Engineer: The target is a Roadblock/LAMTOR2 domain-containing protein from Pseudomonas, and the binder is a 75-residue minibinder.
Target sequence: MNTSIPANPSASQPSQLKQLCQQQLVELATTTRGVRVAIVASSDGFPLASLNLEAKDSRRITAMGAALGALSQRIVQELVLAGLEGTVIEAAEGLVLCRQIANPITPMVLLVVTGEEANYGYAQWAVKHAARRLSESLNELGERPAGNL
Starting binder, the first parent: QDYKTYQLTFENDGGDVGEDDLIATALKNANIIMKANGQPPFTYDKKTKTFSTADKKSSATFDGDKDTATIKVRQ

The predicted pose of the binder on its target:
């Protein structure tokens, strides 16, 4: 059984990247209570995959997320806290959790929206774990000899 | 009975992923969702372009104009 490889193994690396991103969003949403929206985007704000948000809205949200990430990184640098790893926005009816995804292909961000039913600590852990798993999958993809580097 | 809806959007700028590959990916992801819900998996019939489960309680569609799969899981 092929559980870790995209449905079409002859697909290009950009296609496999997007498929891995989508699969990780589905895994997160099915294992984490309260996830309502999830997006993987490049750090400059272009969405790669989304769950429960239409593409037009994803572009708007990830563009704002990129600006937030840049400002957050500057705050972290000004306060001498090394590198930004993530940002949490606490709202009246839920959370927005942003997490950096380190990988050799392109800088990426995982953005997750939860409702009130989410457990704060578990949601943070789940999003961190999802970003780490995606980073590991992308590292494996980047190691293929097809000249992906 | 209510449904829990998952909308999966595939960012396919420039059409670099063919529709058959998107549908295969959607089916794989739909079935991760179904397993997590303890329900029978979807199968896809290419001739009718339809998703179905053996118990016919949940549904799924793929919109090729939006590259979006919609999965509705019977609660």
């Amino acid at each position: 059984m092929n559980t870790s490889i995209p449905a079409n193994p002859s697909a290009s690396q950009p296609s496999q990247l997007k498929q891995l991103c989508q699969q990780q969003l589905v895994e997160l949403a099915t294992t984490t209570r309260g996830v309502r929206v999830a997006i993987v985007a490049s750090s400059d704000g272009f969405p790669l995959a989304s769950l429960n948000l239409e593409a037009k809205d994803s572009r708007r949200i990830t563009a704002m997320g990129a600006a937030l990430g840049a400002l957050s990184q500057r705050i972290v640098q000004e306060l001498v806290l090394a590198g930004l790893e993530g940002t949490v926005i606490e709202a009246a009816e839920g959370l927005v959790l942003c997490r950096q995804i380190a990988n050799p292909i392109t800088p990426m961000v995982l953005l997750v929206v939860t409702g009130e039913e989410a457990n704060y600590g578990y949601a943070q852990w789940a999003v961190k774990h999802a970003a780490r798993r995606l980073s590991e999958s992308l590292n494996e993809l980047g190691e293929r000899p097809a000249g992906n580097l | 009975q209510d449904y829990k809806t998952y909308q999966l959007t595939f960012e396919n700028d420039g059409g670099d992923v063919g529709e058959d590959d998107l549908i295969a990916t959607a089916l794989k992801n739909a079935n991760i969702i179904m397993k997590a819900n303890g329900q029978p998996p979807f199968t896809y019939d290419k001739k009718t372009k339809t998703f179905s489960t053996a118990d016919k309680k949940s549904s799924a569609t793929f919109d090729g104009d939006k590259d979006t799969a919609t999965i509705k899981v019977r609660q």
The structures are computed, not measured, and so is every effect on binding, which is judged from how a structure prediction model scored the interface. When you have a moment, how does the N29Y variant compare with the parent in affinity for the target?

Analyst: It is predicted to fall short of the parent, so the parent stays. N29 sits on the binder's first helix and packs against the target's V26. Y29 reaches further, touching Q19, Q22, Q23 and V26, with a side-chain hydrogen bond to the backbone of Q19. Elsewhere, the binder's T9 loses its backbone hydrogen bond to Q22, and V17 and D21 lose their contacts with S15 and N8. The contacts at position 29 look richer, so they don't explain the result.

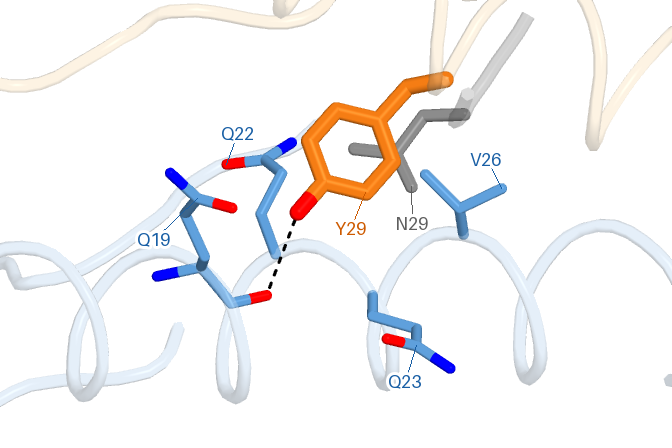
Close-up of N29Y, with the old side chain in gray, the new one in orange and target residues Q19, Q22, Q23 and V26 in blue. Throughout, dashed lines are the polar contacts of just the one model drawn; only those that persist from model to model count as bonds in the text.

Engineer: Next is D16E, in a binder loop. In which direction does it shift affinity?

Analyst: Neither; predicted affinity is about unchanged, and the parent stays. D16 has no steady contact with the target, while E16 forms a salt bridge with the target's K18. The longer acid can reach a lysine, but one salt bridge at the surface probably adds little.

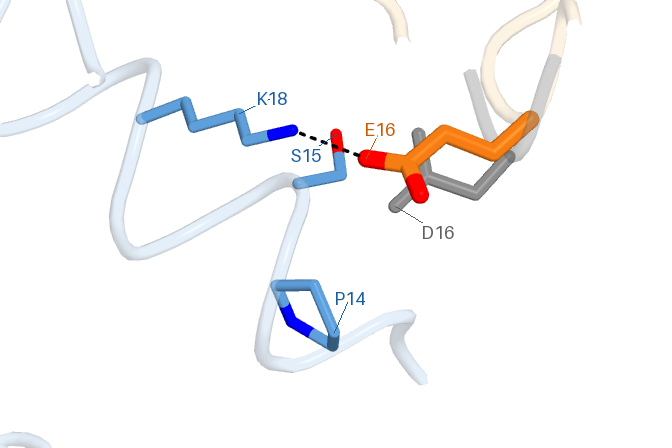
Close-up of D16E with target residues P14, S15 and K18.

Engineer: L8F is a substitution on the binder's first strand. Would swapping it into the parent improve the hit?

Analyst: No, it's a large setback by prediction, and L8 is kept. L8 packs on the target's Q22, V26 and L51, and F8 touches the same three residues. The only listed loss is elsewhere, between the binder's I32 and the target's Q23. The contact list hardly accounts for so big a drop; perhaps the bulkier aromatic ring fits poorly in a space that suits leucine.

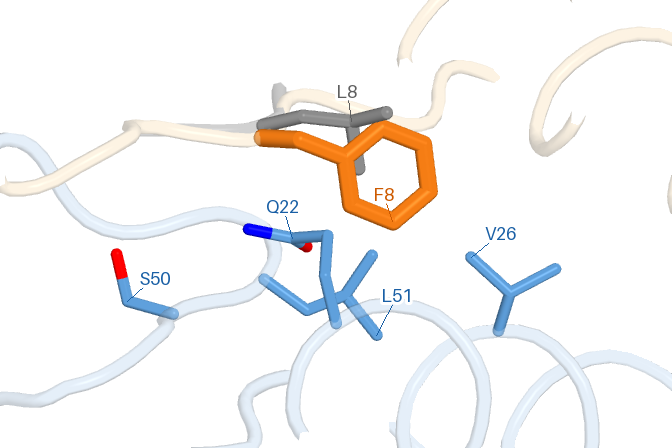
Close-up of L8F with target residues Q22, V26, S50 and L51.

Engineer: Had the designers chosen K28N, on the first helix, would the binder have held on more firmly?

Analyst: No, about as firmly as before, according to the model, so the parent is unchanged. The side chain of K28 hydrogen-bonds to the backbone of the target's I5. N28 is shorter and only packs against I5. T9 and D21 also lose their hydrogen bonds to Q22 and N8. The lysine's bond seems to be worth little here.

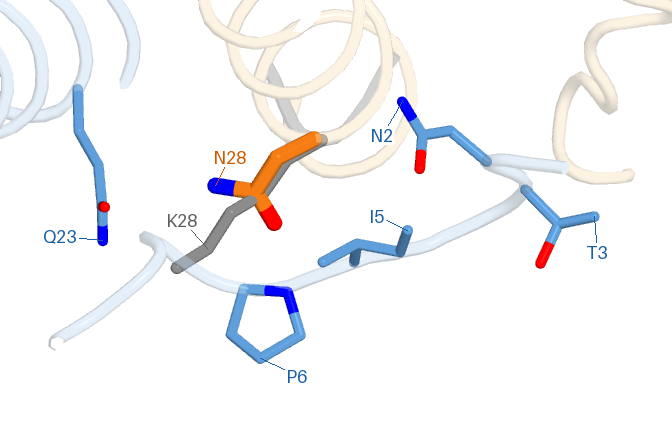
Close-up of K28N with target residues N2, T3, I5, P6 and Q23.

Engineer: How does A36I, further along the same helix, compare with the parent?

Analyst: It is predicted to fall far short, and A36 stays. In the parent, this small alanine packs on the target's T30. With I36 the model gives no binding pose it can be confident in, so there are no new contacts to read. The likely reason is size: isoleucine may be too bulky for a spot that alanine fills.

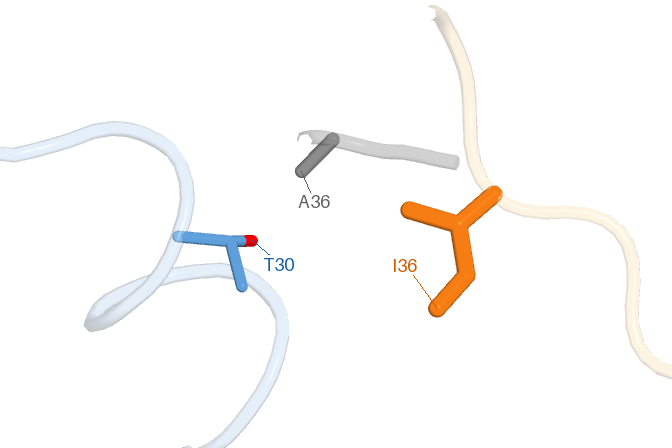
Close-up of A36I, with the variant laid onto the earlier design's pose, beside target residue T30.

Engineer: Now E11D, in the loop after the first strand. Which way does affinity move?

Analyst: Neither way, as far as the prediction shows, and the parent stays. E11 packs on the target's P47 and L48, and its backbone hydrogen-bonds to K18. D11 keeps all of that and adds a backbone-to-backbone hydrogen bond with L48, while D21 loses its bond to N8. One acid replaces another, so the chemistry facing the target barely changes.

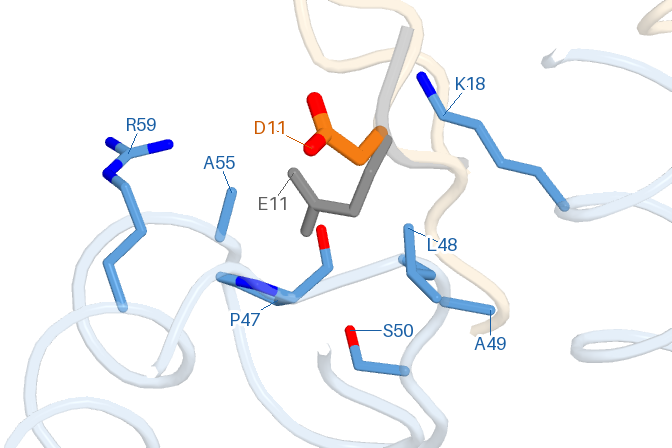
Close-up of E11D with target residues K18, P47, L48, A49, S50, A55 and R59.

Engineer: Back at position 36, would A36P improve the parent?

Analyst: No, the model predicts a large setback, and alanine stays again. The packing of A36 on the target's T30 shrinks to slight contact with P36. Proline is also a poor fit within most helices, so it may disturb the helix that carries this face of the binder.

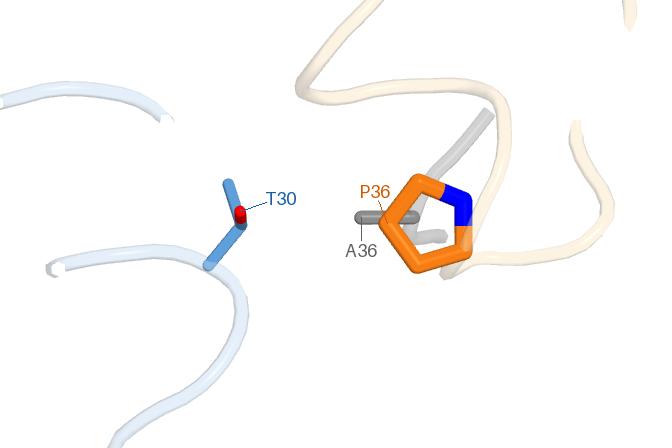
Close-up of A36P with target residue T30.

Engineer: I32E puts an acid on the first helix. Would the binder have held on more firmly with it?

Analyst: Less firmly, by prediction, so I32 is kept. I32 packs on the target's Q23, V26 and E27, whereas E32 makes only slight contact with V26. The neighboring I33 also loses its packing on T30, and D21 its bond to N8. A charged side chain is probably a poor partner for V26, which is greasy.

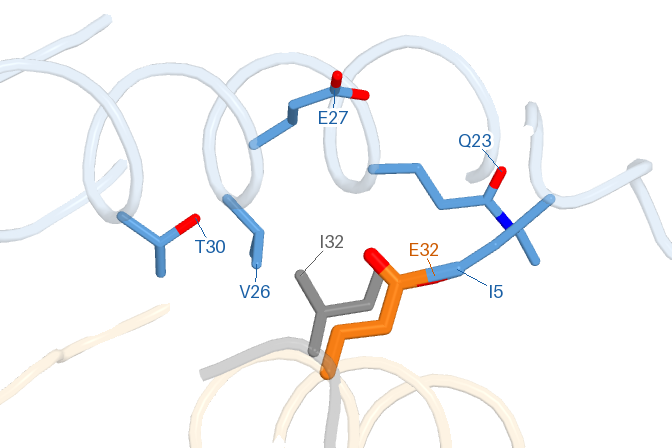
Close-up of I32E with target residues I5, Q23, V26, E27 and T30.

Engineer: Position 8 again, this time L8Y. How does it compare with the parent?

Analyst: It is expected to do far worse, and the leucine remains. Y8 still packs on the target's Q22 and V26 but loses L51. Y6, nearby on the strand, gains packing on T30, which doesn't make up for it. As with F8, a large aromatic ring seems to suit this site less well than leucine.

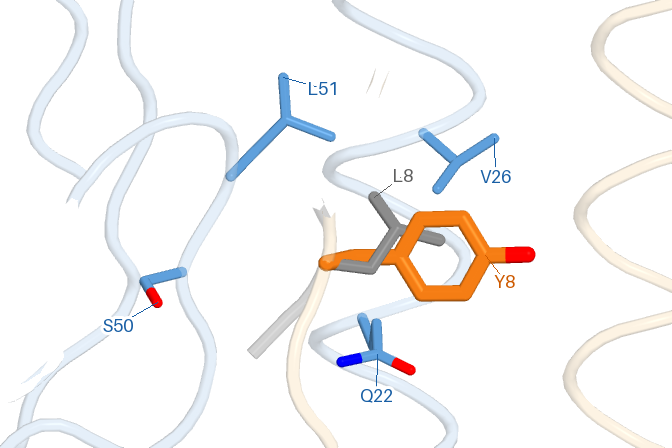
Close-up of L8Y with target residues Q22, V26, S50 and L51.

Engineer: K28A removes the charged side chain altogether. Which direction does that push affinity?

Analyst: Neither, in the model's estimate, and the parent holds. K28's side-chain hydrogen bond to the backbone of I5 disappears, and A28 has no steady contact with the target. T9 loses its backbone bond to Q22 as well. Like N28, A28 suggests that this position contributes little to binding.

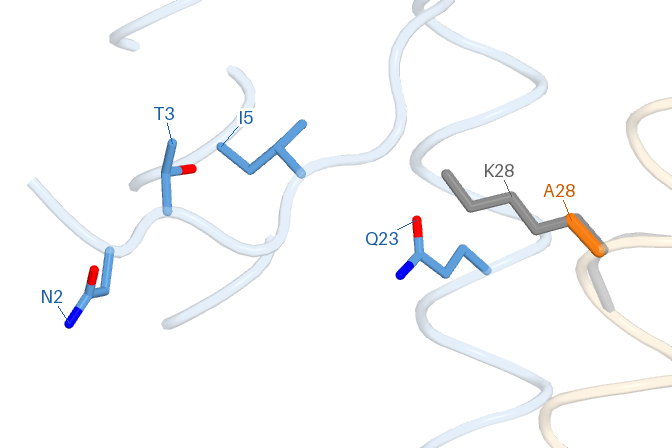
Close-up of K28A with target residues N2, T3, I5 and Q23.

Engineer: Would E11I, back in the loop, improve the hit?

Analyst: Yes, and by a large margin in the predictions, so E11I is carried forward and becomes part of the new parent. I11 keeps the backbone bond to the target's K18 and the packing on P47 and L48, adds packing on A49, and gains a backbone-to-backbone bond with L48. F10 shifts its packing from Q22 to K18 and Q19, and D21 loses its bond to N8. D11 gained the same bond with L48 without benefit, so the likelier reason is the greasy side chain, which suits P47, L48 and A49 better than an acid does.

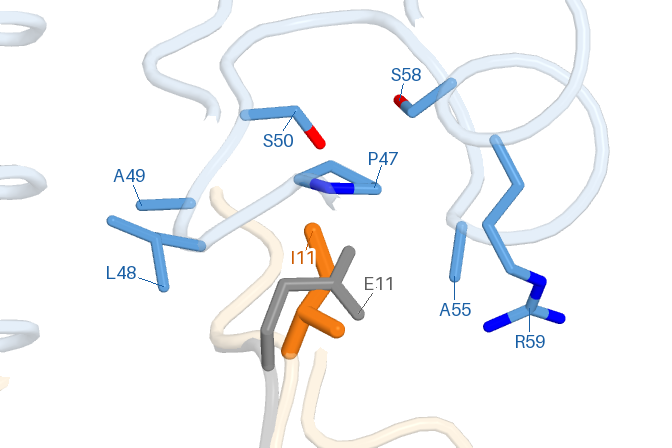
Close-up of E11I with target residues P47, L48, A49, S50, A55, S58 and R59.

Engineer: On that new parent, had N29F been chosen, would the binder have held on more firmly?

Analyst: About as firmly as before, the model predicts, so N29 stays. N29 touches only the target's V26, while F29 packs on Q19, Q22, Q23 and V26. The whole pose shifts, though: Y6 gains A29 and T30, T9's side chain bonds to the backbone of L53, and F10 loses K18 and Q19. The extra aromatic contact brings no predicted gain, and the contacts don't show why.

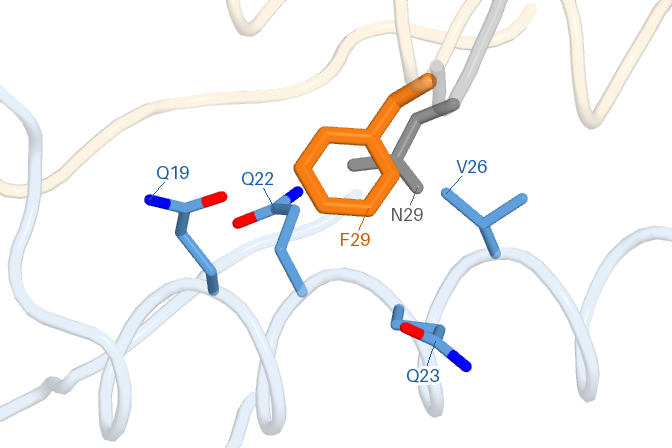
Close-up of N29F with target residues Q19, Q22, Q23 and V26.

Engineer: How does D16V compare with the parent?

Analyst: It is predicted to be worse, and D16 is retained. Neither D16 nor V16 has a steady contact with the target, though F10 moves its packing from K18 and Q19 back to Q22. The contacts explain little. One possibility is that a negative charge helps in this region, near the target's positive K18; D16E kept that charge and held level.

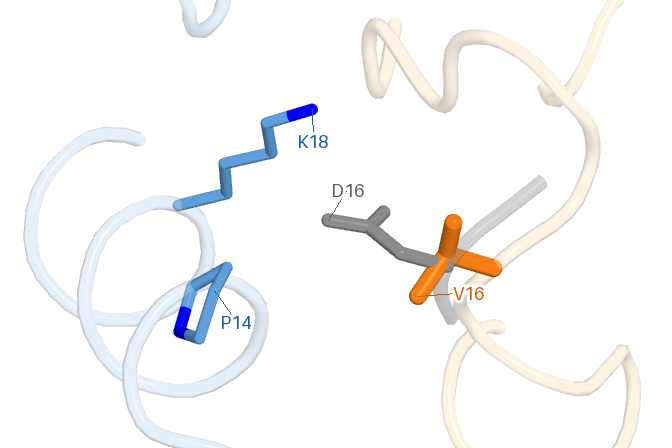
Close-up of D16V with target residues P14 and K18.

Engineer: N12P comes right after the substituted I11. Which way does it shift affinity?

Analyst: Sharply downward, by prediction, so N12 stays. N12 only grazes the target's K18, and P12 only grazes K18 and R59. The larger changes are next door: I11 loses its backbone-to-backbone bond with L48, and F10 loses K18 and Q19, while D13 gains packing on K18. Proline's rigid backbone may upset how this stretch lies against the target.

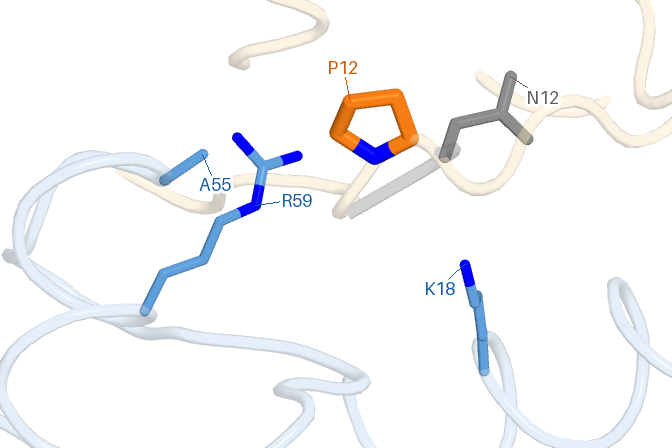
Close-up of N12P with target residues K18, A55 and R59.

Engineer: Would F10S, which removes an aromatic side chain from the first strand, improve the parent?

Analyst: No, it looks like a lateral change in the predictions, and F10 stays. F10 packs on the target's K18 and Q19, while S10 has only slight contact with K18, Q22 and L48. Elsewhere N12 gains packing on K18, and D16 and V17 gain packing on P14, which may offset the loss.

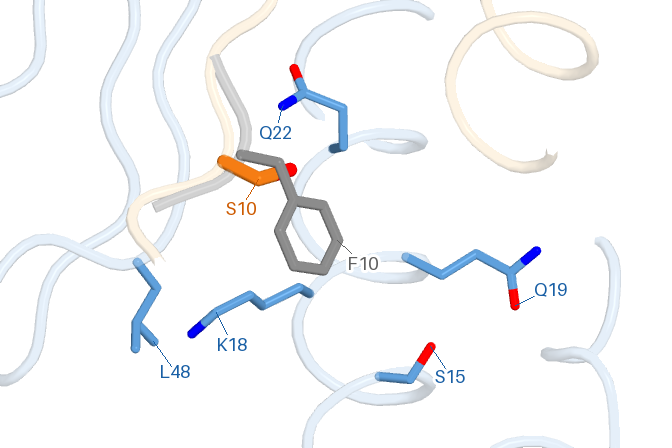
Close-up of F10S with target residues S15, K18, Q19, Q22 and L48.

Engineer: And Q7M, on the same strand: would the binder have held on more firmly?

Analyst: Yes, more firmly, the model predicts, so Q7M joins E11I in the parent. Q7 meets the target's N52 through backbone hydrogen bonds alone. M7 keeps those, and its side chain packs on N52, L53 and E54. Y6 also gains T30, and T9 gains S50 and a side-chain bond to the backbone of L53, while some contacts of L8, T9 and F10 are lost. The likely reason is that a long, greasy side chain adds packing where glutamine's had none.

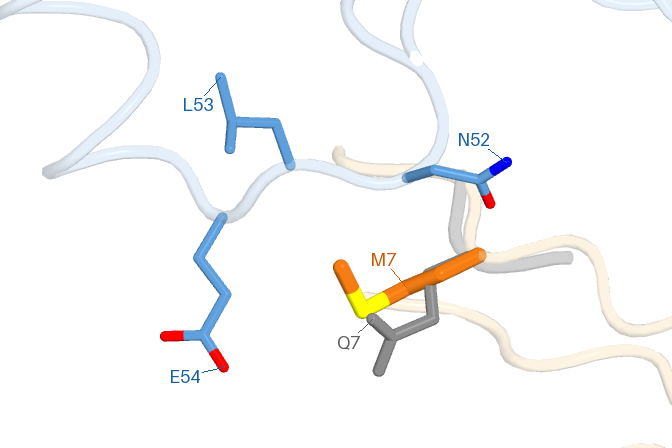
Close-up of Q7M with target residues N52, L53 and E54.

Engineer: Which design is best overall, then?

Analyst: The parent as it now stands, the starting binder with E11I and Q7M, which is predicted to bind far better than the start.
Final design: QDYKTYMLTFINDGGDVGEDDLIATALKNANIIMKANGQPPFTYDKKTKTFSTADKKSSATFDGDKDTATIKVRQ

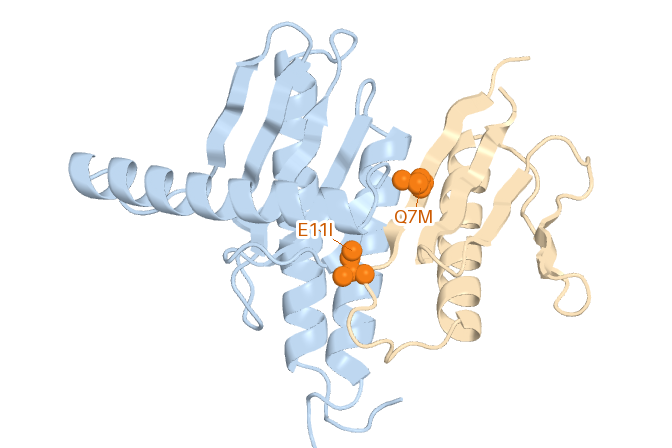
The whole final complex, with the target in pale blue, the binder in pale orange and the side chains that differ from the start as orange spheres.

Engineer: What does this target want from a binder?

Analyst: The predictions favor a first strand that pairs with the target's S50 and N52 through its backbone, with greasy side chains alongside. Position 8 favors leucine over phenylalanine or tyrosine. Position 7 gains from methionine, and position 11 from isoleucine, where either acid does less well.

On the first helix, I32 should stay greasy against V26, since glutamate there is predicted to weaken binding. A36 should stay small beside T30: isoleucine and proline both do badly. I33 packs on V26 and T30 too, but no trial tests it.

Other positions are more tolerant. K28 can become asparagine or alanine, and F10 can become serine, at little predicted cost. Position 29 gains nothing from an aromatic: tyrosine is worse and phenylalanine level, though against different parents. In the loop, avoid proline at position 12, and keep an acid at 16, though the reason there is uncertain. The final model also shows salt bridges from D13 to R59 and from K66 to E54, both untested. Whether any of these designs really binds remains unknown.